Researcher: The site mixes exposed hydrophobic side chains with acidic and basic ones, so a binder has to cover greasy surface while accommodating both kinds of charge. The target is a DUF1428 domain-containing protein from Marinovum sp., and the binder is a nanobody, numbered sequentially along its chain.

Target sequence: MYIEGLVIPVKKDRLEDYRIWAERLAQVFLDHGATRVVESVGHGLEQGKLTSFPRAVMLEDDEVAVFSWMEFPDKETRDTGMTAAFEDPRMGNTDDMPMDGKRIIFGGFETLVDRS

Starting nanobody: EVQLVESGGGLVEAGGSLRLSCVASGLTLGLFNMAWFRQVPGQEREFVSHIAVLSGDTYYADSVKGRFTISRDNAKNAMYLQMNELKPDDTAVYYCAATDPFANNIEDPSEYFFWGQGTQVTVSS

Predicted starting complex, target first:
């Protein structure tokens, strides 16, 4: 299993816009090979002194951090699926995104442990 | 069908300038990370520059920093590479490439899924 993981700073007053946008994108990714998409809003996240979720995205006082991930069977499916998803008309434009793209962090992860 | 078409290559004297263009069809550049690579015959493709779609951040190989500038124009669905202070070592075929906005390892050609056919840049001494 391969995971695309993200931490996204979202303005509190734009969170409903984010939810609607994220719902649409989740279906696009699921149609193109994702097996699961999860969007979670931070709860009681500490600032920390050295590192933290808020620090990782330079979170502002009027924002929440969203912890987001997409699951794919493997990296090949992730790469093919991402390519197809971003060609999909339902993806929209970056101008329509309800957050600041400059502070989003993201990366690919190979599953080390998977228990349910 | 996705097509990336480079133009603006040619012969130029050392110290001169060229501006490369990459125009996309079948693909909305404003949704993709874009890069320039270059290749000399018998060698692997070498990273030149990258522009991240989400952040707008630009990245450059050490060999071109301060001389080359990558940019994009979403209204024209185009990406550009301004090349100044050209050197004979800059002689290569230049390729534009595209990948998804969440791709990592931006200097690795295998991370890019769409490629142009290339445009030749020749710098005479």

Modeller: All structures and effects here are computed, and none has been confirmed by experiment.

Researcher: What does Asp100Thr do in the binder's CDR3?

Modeller: It is predicted to weaken binding. Asp100 forms a salt bridge with target Arg78 and rests on Met82. Threonine keeps Met82 and adds Phe86, but gives up the charge pair, which probably explains the cost. The parent sequence stays.

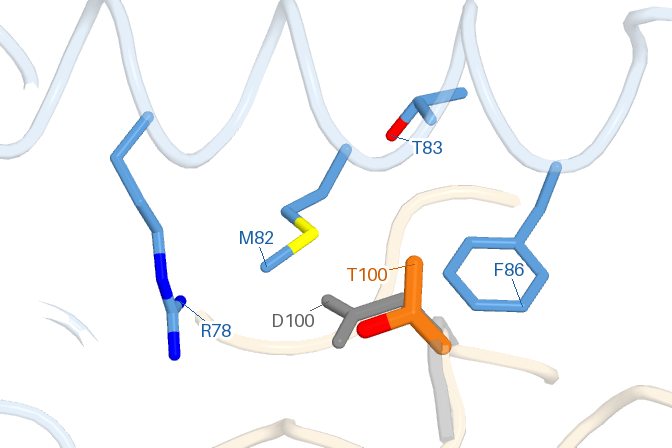
Asp100Thr near target Arg78, Met82 and Phe86, with the old side chain gray, the new one orange and target residues blue. In every panel, a dashed line is a polar contact in that particular model; only those that persist from model to model count as bonds in the text.

Researcher: And Gly30Gln, Phe32Tyr, Leu54Glu and Phe102Val together?

Modeller: Computed binding goes down sharply, and no reliable pose emerges. In the parent, binder Phe102 fills a largely hydrophobic pocket lined by target Glu4, Leu6, Met70, Met82, Phe86 and Phe106. Valine may be too short for it, and glutamate may suit target Met97 less well than Leu54 does, but the effects cannot be separated.

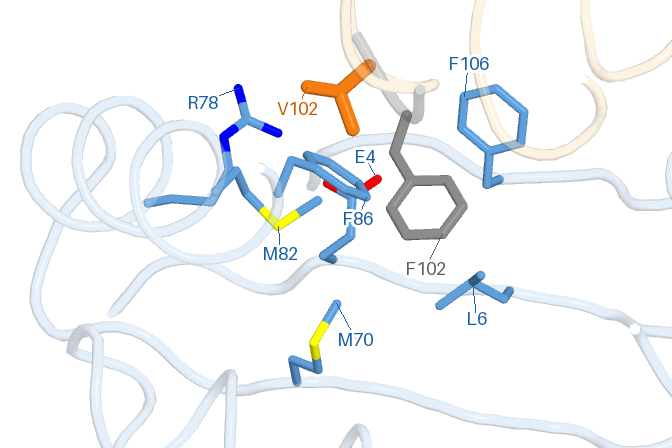
Phe102Val with target Leu6, Met82, Phe86 and Phe106.

Researcher: What about Ser55Glu, Pro101Val and Ala103Leu?

Modeller: They score far below the parent, with no dependable placement. Binder Ser55 lies against target Lys102, Pro101 against Phe86, and Ala103 only grazes Arg78 and Phe106. Losing proline's rigidity could unsettle CDR3, though that is conjecture.

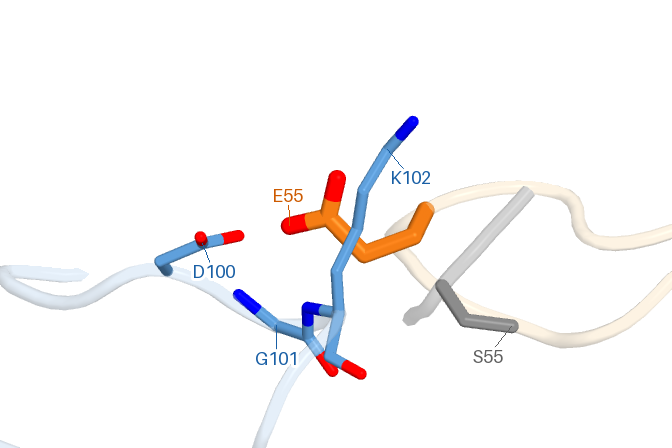
Ser55Glu, overlaid on the parent's pose, near target Asp100, Gly101 and Lys102.

Researcher: How do Leu54Phe, Ser55Asn, Asn104Asp and Phe113Ile fare?

Modeller: The set is predicted to be deleterious. The pose shifts: binder residue 54 leaves target Met97 for Gly101 and the Lys102 backbone, Asn55 hardly reaches Lys102, and residue 113 moves from Asp79 to Thr83 and Glu87. Binder Asp104 pairs with target Lys75 and Arg78, but sits near the like charge of Asp79, and binder Asp100 loses Arg78. New salt bridges need not bring a net gain.

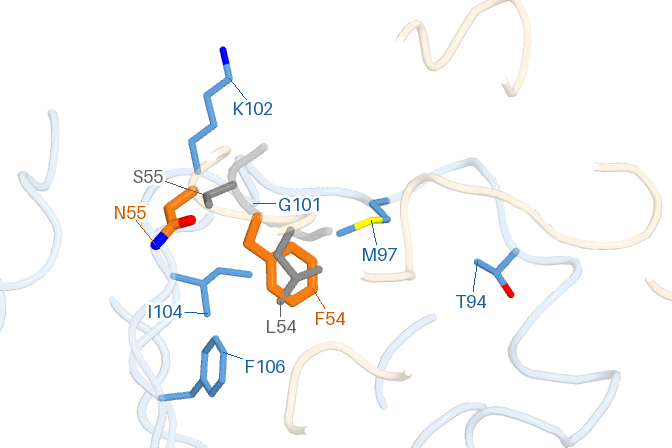
Leu54Phe and Ser55Asn near target Met97, Gly101 and Lys102.

Researcher: Next come Gly26Ala, Pro101Phe, Phe102Met and Ala103Ser.

Modeller: Computed binding goes down. Binder Phe101 still meets target Phe86, and Met102 occupies much the same pocket, trading target Glu4 for Phe29. Positions 26 and 103 contribute little contact before or after. The contacts do not explain the decline.

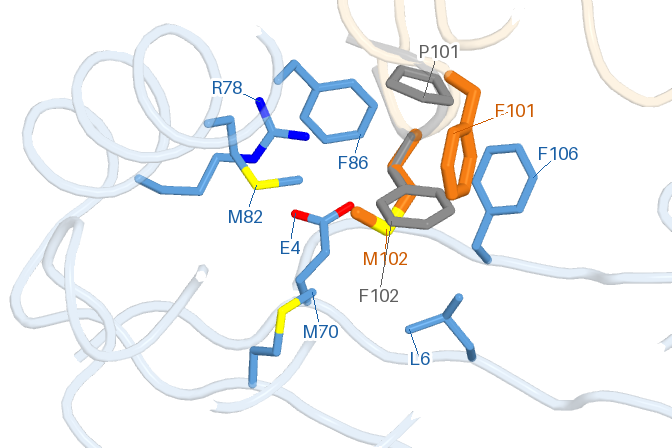
Phe102Met and Pro101Phe with target Leu6, Met82, Phe86 and Phe106.

Researcher: What happens with Leu31Lys in CDR1?

Modeller: It is predicted to strengthen binding, and joins the parent sequence. Leucine lies against target Met91, Gly92 and Asn93, whereas lysine only brushes the surface, including Glu87 and Asp88. Its positive charge may suit those acids even without a salt bridge. The gain could also be indirect: binder Leu27 now meets Glu87, Leu54 meets Phe106, and the Ser55 backbone hydrogen-bonds to Lys102.

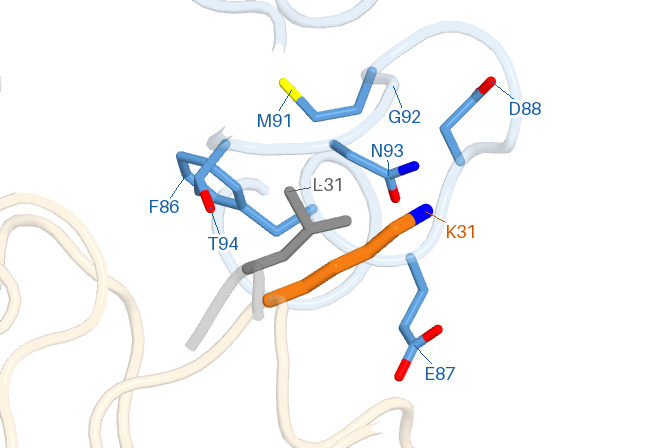
Leu31Lys near target Glu87, Asp88, Gly92 and Asn93.

Researcher: And Asp100Arg on that parent?

Modeller: It scores far below it. The salt bridge to target Arg78 gives way to two positive side chains pressed together, a likely source of repulsion. Met82 contact remains, but binder Ser55 and Asp57 lose their polar links to target Lys102.

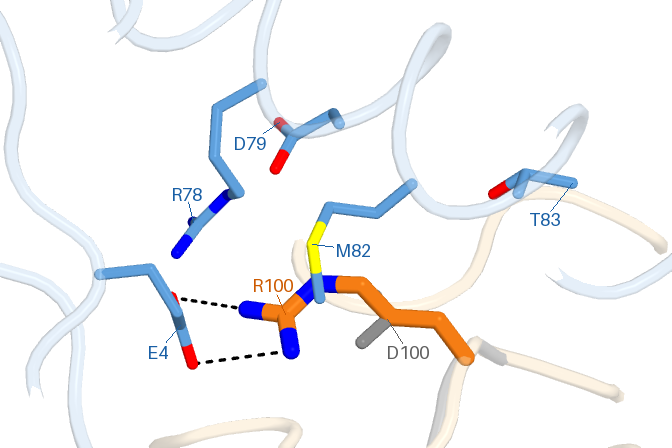
Asp100Arg with target Arg78, Asp79 and Met82.

Researcher: What do Ser55Asp, Phe102Leu and Phe113Leu do?

Modeller: Together they are predicted to be beneficial, and all are carried forward. Binder Asp55 keeps serine's contacts while placing a negative charge by target Lys102. Binder Leu102 retains the pocket contacts except Met70, and its backbone hydrogen-bonds to Arg78, so an aromatic ring appears dispensable there. Leu113 still rests on target Asp79. No single substitution can take the credit.

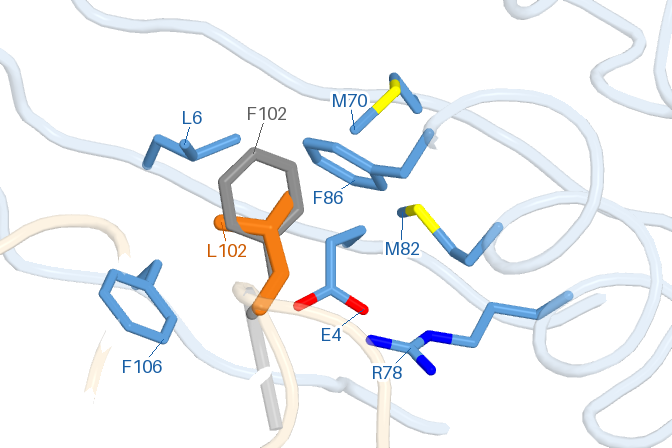
Phe102Leu with target Leu6, Met70, Arg78, Met82 and Phe106.

Researcher: The next step combines Lys31Arg, Asp100Asn, Leu102Phe and Ala103Val.

Modeller: Computed binding drops steeply, leaving no trustworthy pose. Binder Asn100 lacks the charge that pairs with target Arg78, which may contribute. Phenylalanine at 102 fits the pocket in earlier parents, and positions 31 and 103 make only glancing contact, so the cause remains uncertain.

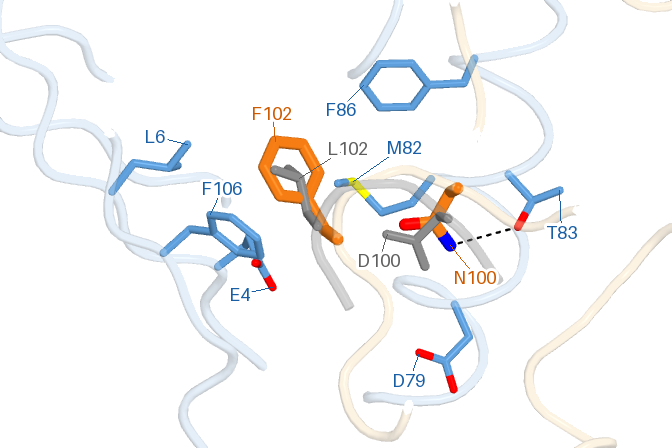
Leu102Phe and Asp100Asn near target Leu6, Met82, Phe86 and Phe106.

Researcher: How about Phe32Arg, Asp55Lys, Asp57Ser and Asn104Gln?

Modeller: They are predicted to weaken binding greatly. Binder Arg32 gains a salt bridge with target Glu87 but gives up phenylalanine's contact with Phe86. Lys55 leaves target Lys102 for Ile104 and Phe106, Ser57 loses the salt bridge to that lysine, and Gln104 loses the hydrogen bond to the Phe106 backbone. Stripping the acids from beside a target lysine is a plausible part of the penalty.

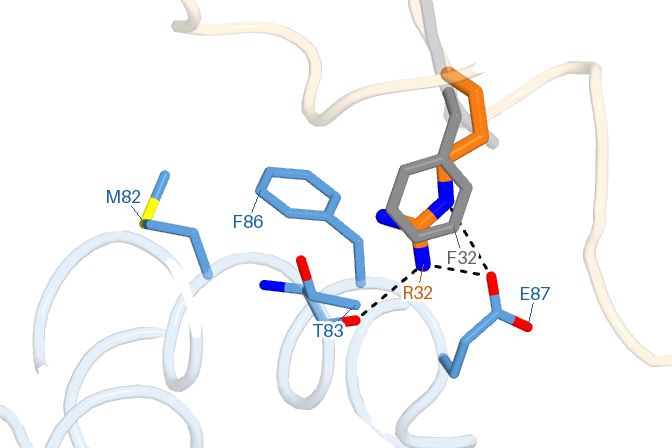
Phe32Arg with target Thr83, Phe86 and Glu87.

Researcher: And Ala52Ser, Val53Trp, Asp100Thr and Ala103Val?

Modeller: This combination scores above the parent and replaces it. Binder Val53 scarcely reaches target Thr94, while the larger tryptophan covers both Thr94 and Phe86, as binder Phe32 and Leu102 withdraw from Phe86. Leu54 trades Phe106 for Thr94, Gly101 and Lys102. Binder Thr100 swaps the Arg78 salt bridge for a hydrogen bond, lies on Met82 and Thr83, and removes a negative charge near Asp79. Ser52 and Val103 make little or no contact. Asp100Thr alone is predicted to be deleterious in the starting design, so either its surroundings now suit it or the other substitutions outweigh it.

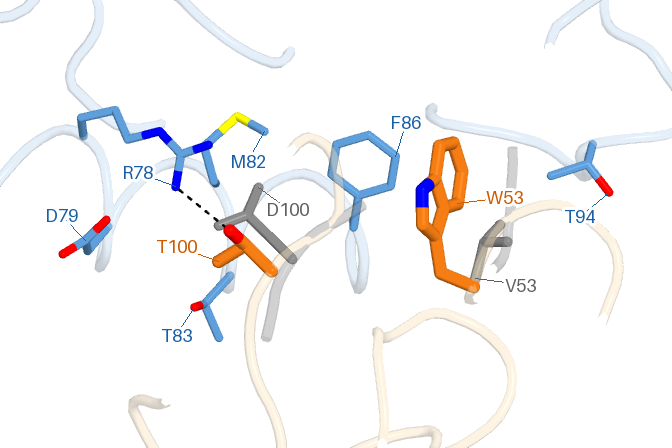
Asp100Thr and Val53Trp with target Arg78, Met82, Thr83, Phe86 and Thr94.

Researcher: What follows from Leu27Glu, Thr28Asn, Phe32Asp and Leu54Thr?

Modeller: A large fall in computed binding, with no settled pose. In the parent, binder Thr28 hydrogen-bonds to target Glu87, and Phe32 lies against it. Acids at 27 and 32 could repel that glutamate, and threonine offers less surface than Leu54 for target Thr94 and Met97.

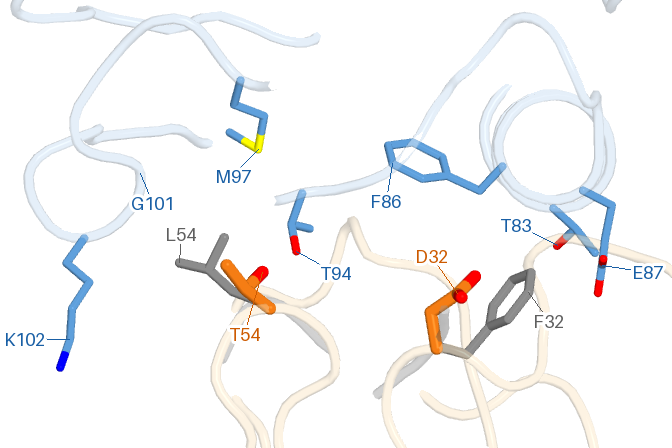
Leu54Thr and Phe32Asp, overlaid on the parent's pose, near target Glu87, Thr94 and Met97.

Researcher: And Leu27Met, Phe32Arg, Asp55Asn and Glu111Asp?

Modeller: These are predicted to be strongly deleterious, and the binder cannot be placed reliably. The set removes binder Phe32's ring from target Thr83 and Glu87, along with the charge that lets Asp55 pair with Lys102. Positions 27 and 111 have little or no contact in the parent, so they seem less likely causes.

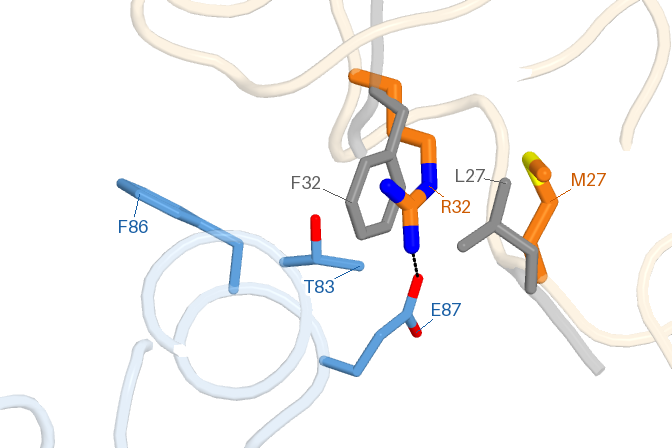
Phe32Arg and Leu27Met near target Thr83, Phe86 and Glu87.

Researcher: What about Leu27Ile, Asp57Glu, Thr100Gly and Leu113Ile?

Modeller: They score far below the parent, and the pose is again unresolved. Most are conservative, but glycine at binder 100 removes the side chain that meets target Arg78, Met82 and Thr83, and may loosen the loop. Changing Asp57's reach toward Lys102, or Leu113's shape against Asp79, could also matter.

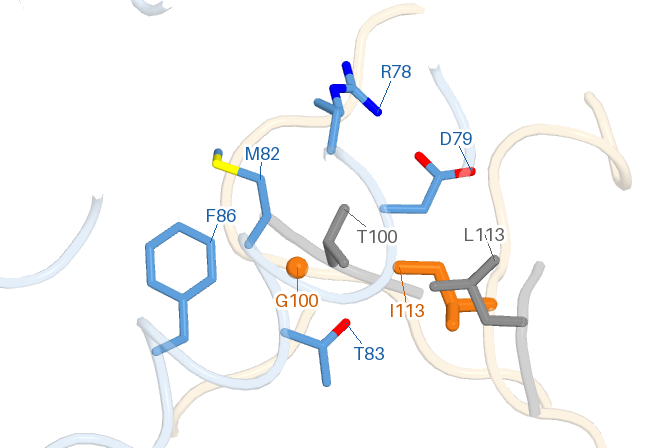
Thr100Gly and Leu113Ile near target Arg78, Asp79, Met82 and Thr83.

Researcher: And Phe114Leu by itself?

Modeller: It is predicted to weaken binding substantially. Binder Phe114 rests on target Thr83, which leucine only skims. Binder Thr100 gains Phe86 but loses Thr83 and its Arg78 hydrogen bond, and Trp53 loses Phe86. The ring may therefore brace the wider interface.

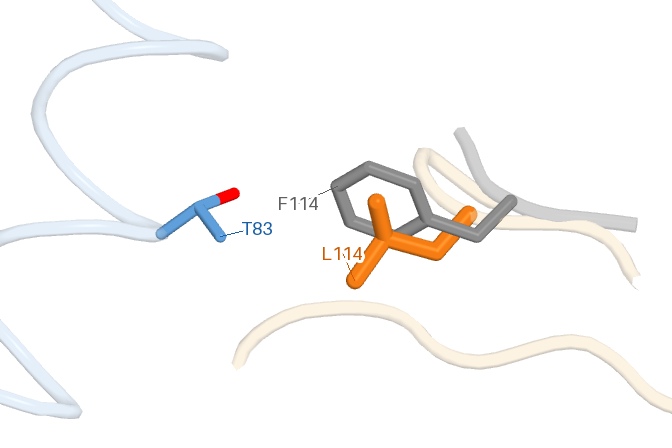
Phe114Leu beside target Thr83.

Researcher: Which design comes out best overall?

Modeller: The parent carrying Leu31Lys, Ala52Ser, Val53Trp, Ser55Asp, Asp100Thr, Phe102Leu, Ala103Val and Phe113Leu. It scores far above the start, with a confidently predicted interface.

Final nanobody: EVQLVESGGGLVEAGGSLRLSCVASGLTLGKFNMAWFRQVPGQEREFVSHISWLDGDTYYADSVKGRFTISRDNAKNAMYLQMNELKPDDTAVYYCAATTPLVNNIEDPSEYLFWGQGTQVTVSS

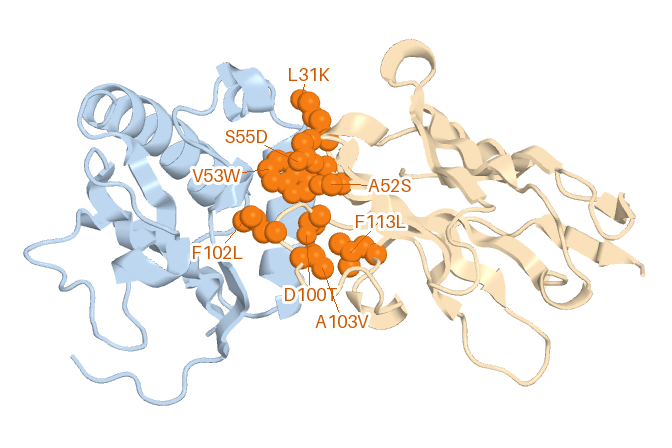
The final complex, with the target pale blue, the binder pale orange and side chains that differ from the start as orange spheres.

Researcher: So what does this target want from a binder?

Modeller: The predictions favor a hydrophobic anchor at binder 102, leucine in the best design, against target Leu6, Met82 and Phe106, flanked by Pro101 and Asn104. Binder 100 favors a partner for target Arg78: aspartate or, in the later context, threonine. In CDR2, they favor Trp53 and Leu54 covering target Phe86, Thr94 and Met97, with aspartates at 55 and 57 facing Lys102. Binder Thr28, Lys31 and Phe32 suit the region around target Glu87, and Phe114 suits Thr83.

The clearest things to avoid are arginine at binder 100 and leucine at 114. Combined substitutions also argue, less firmly, against removing the CDR2 acids, putting charges at 32, or replacing Pro101.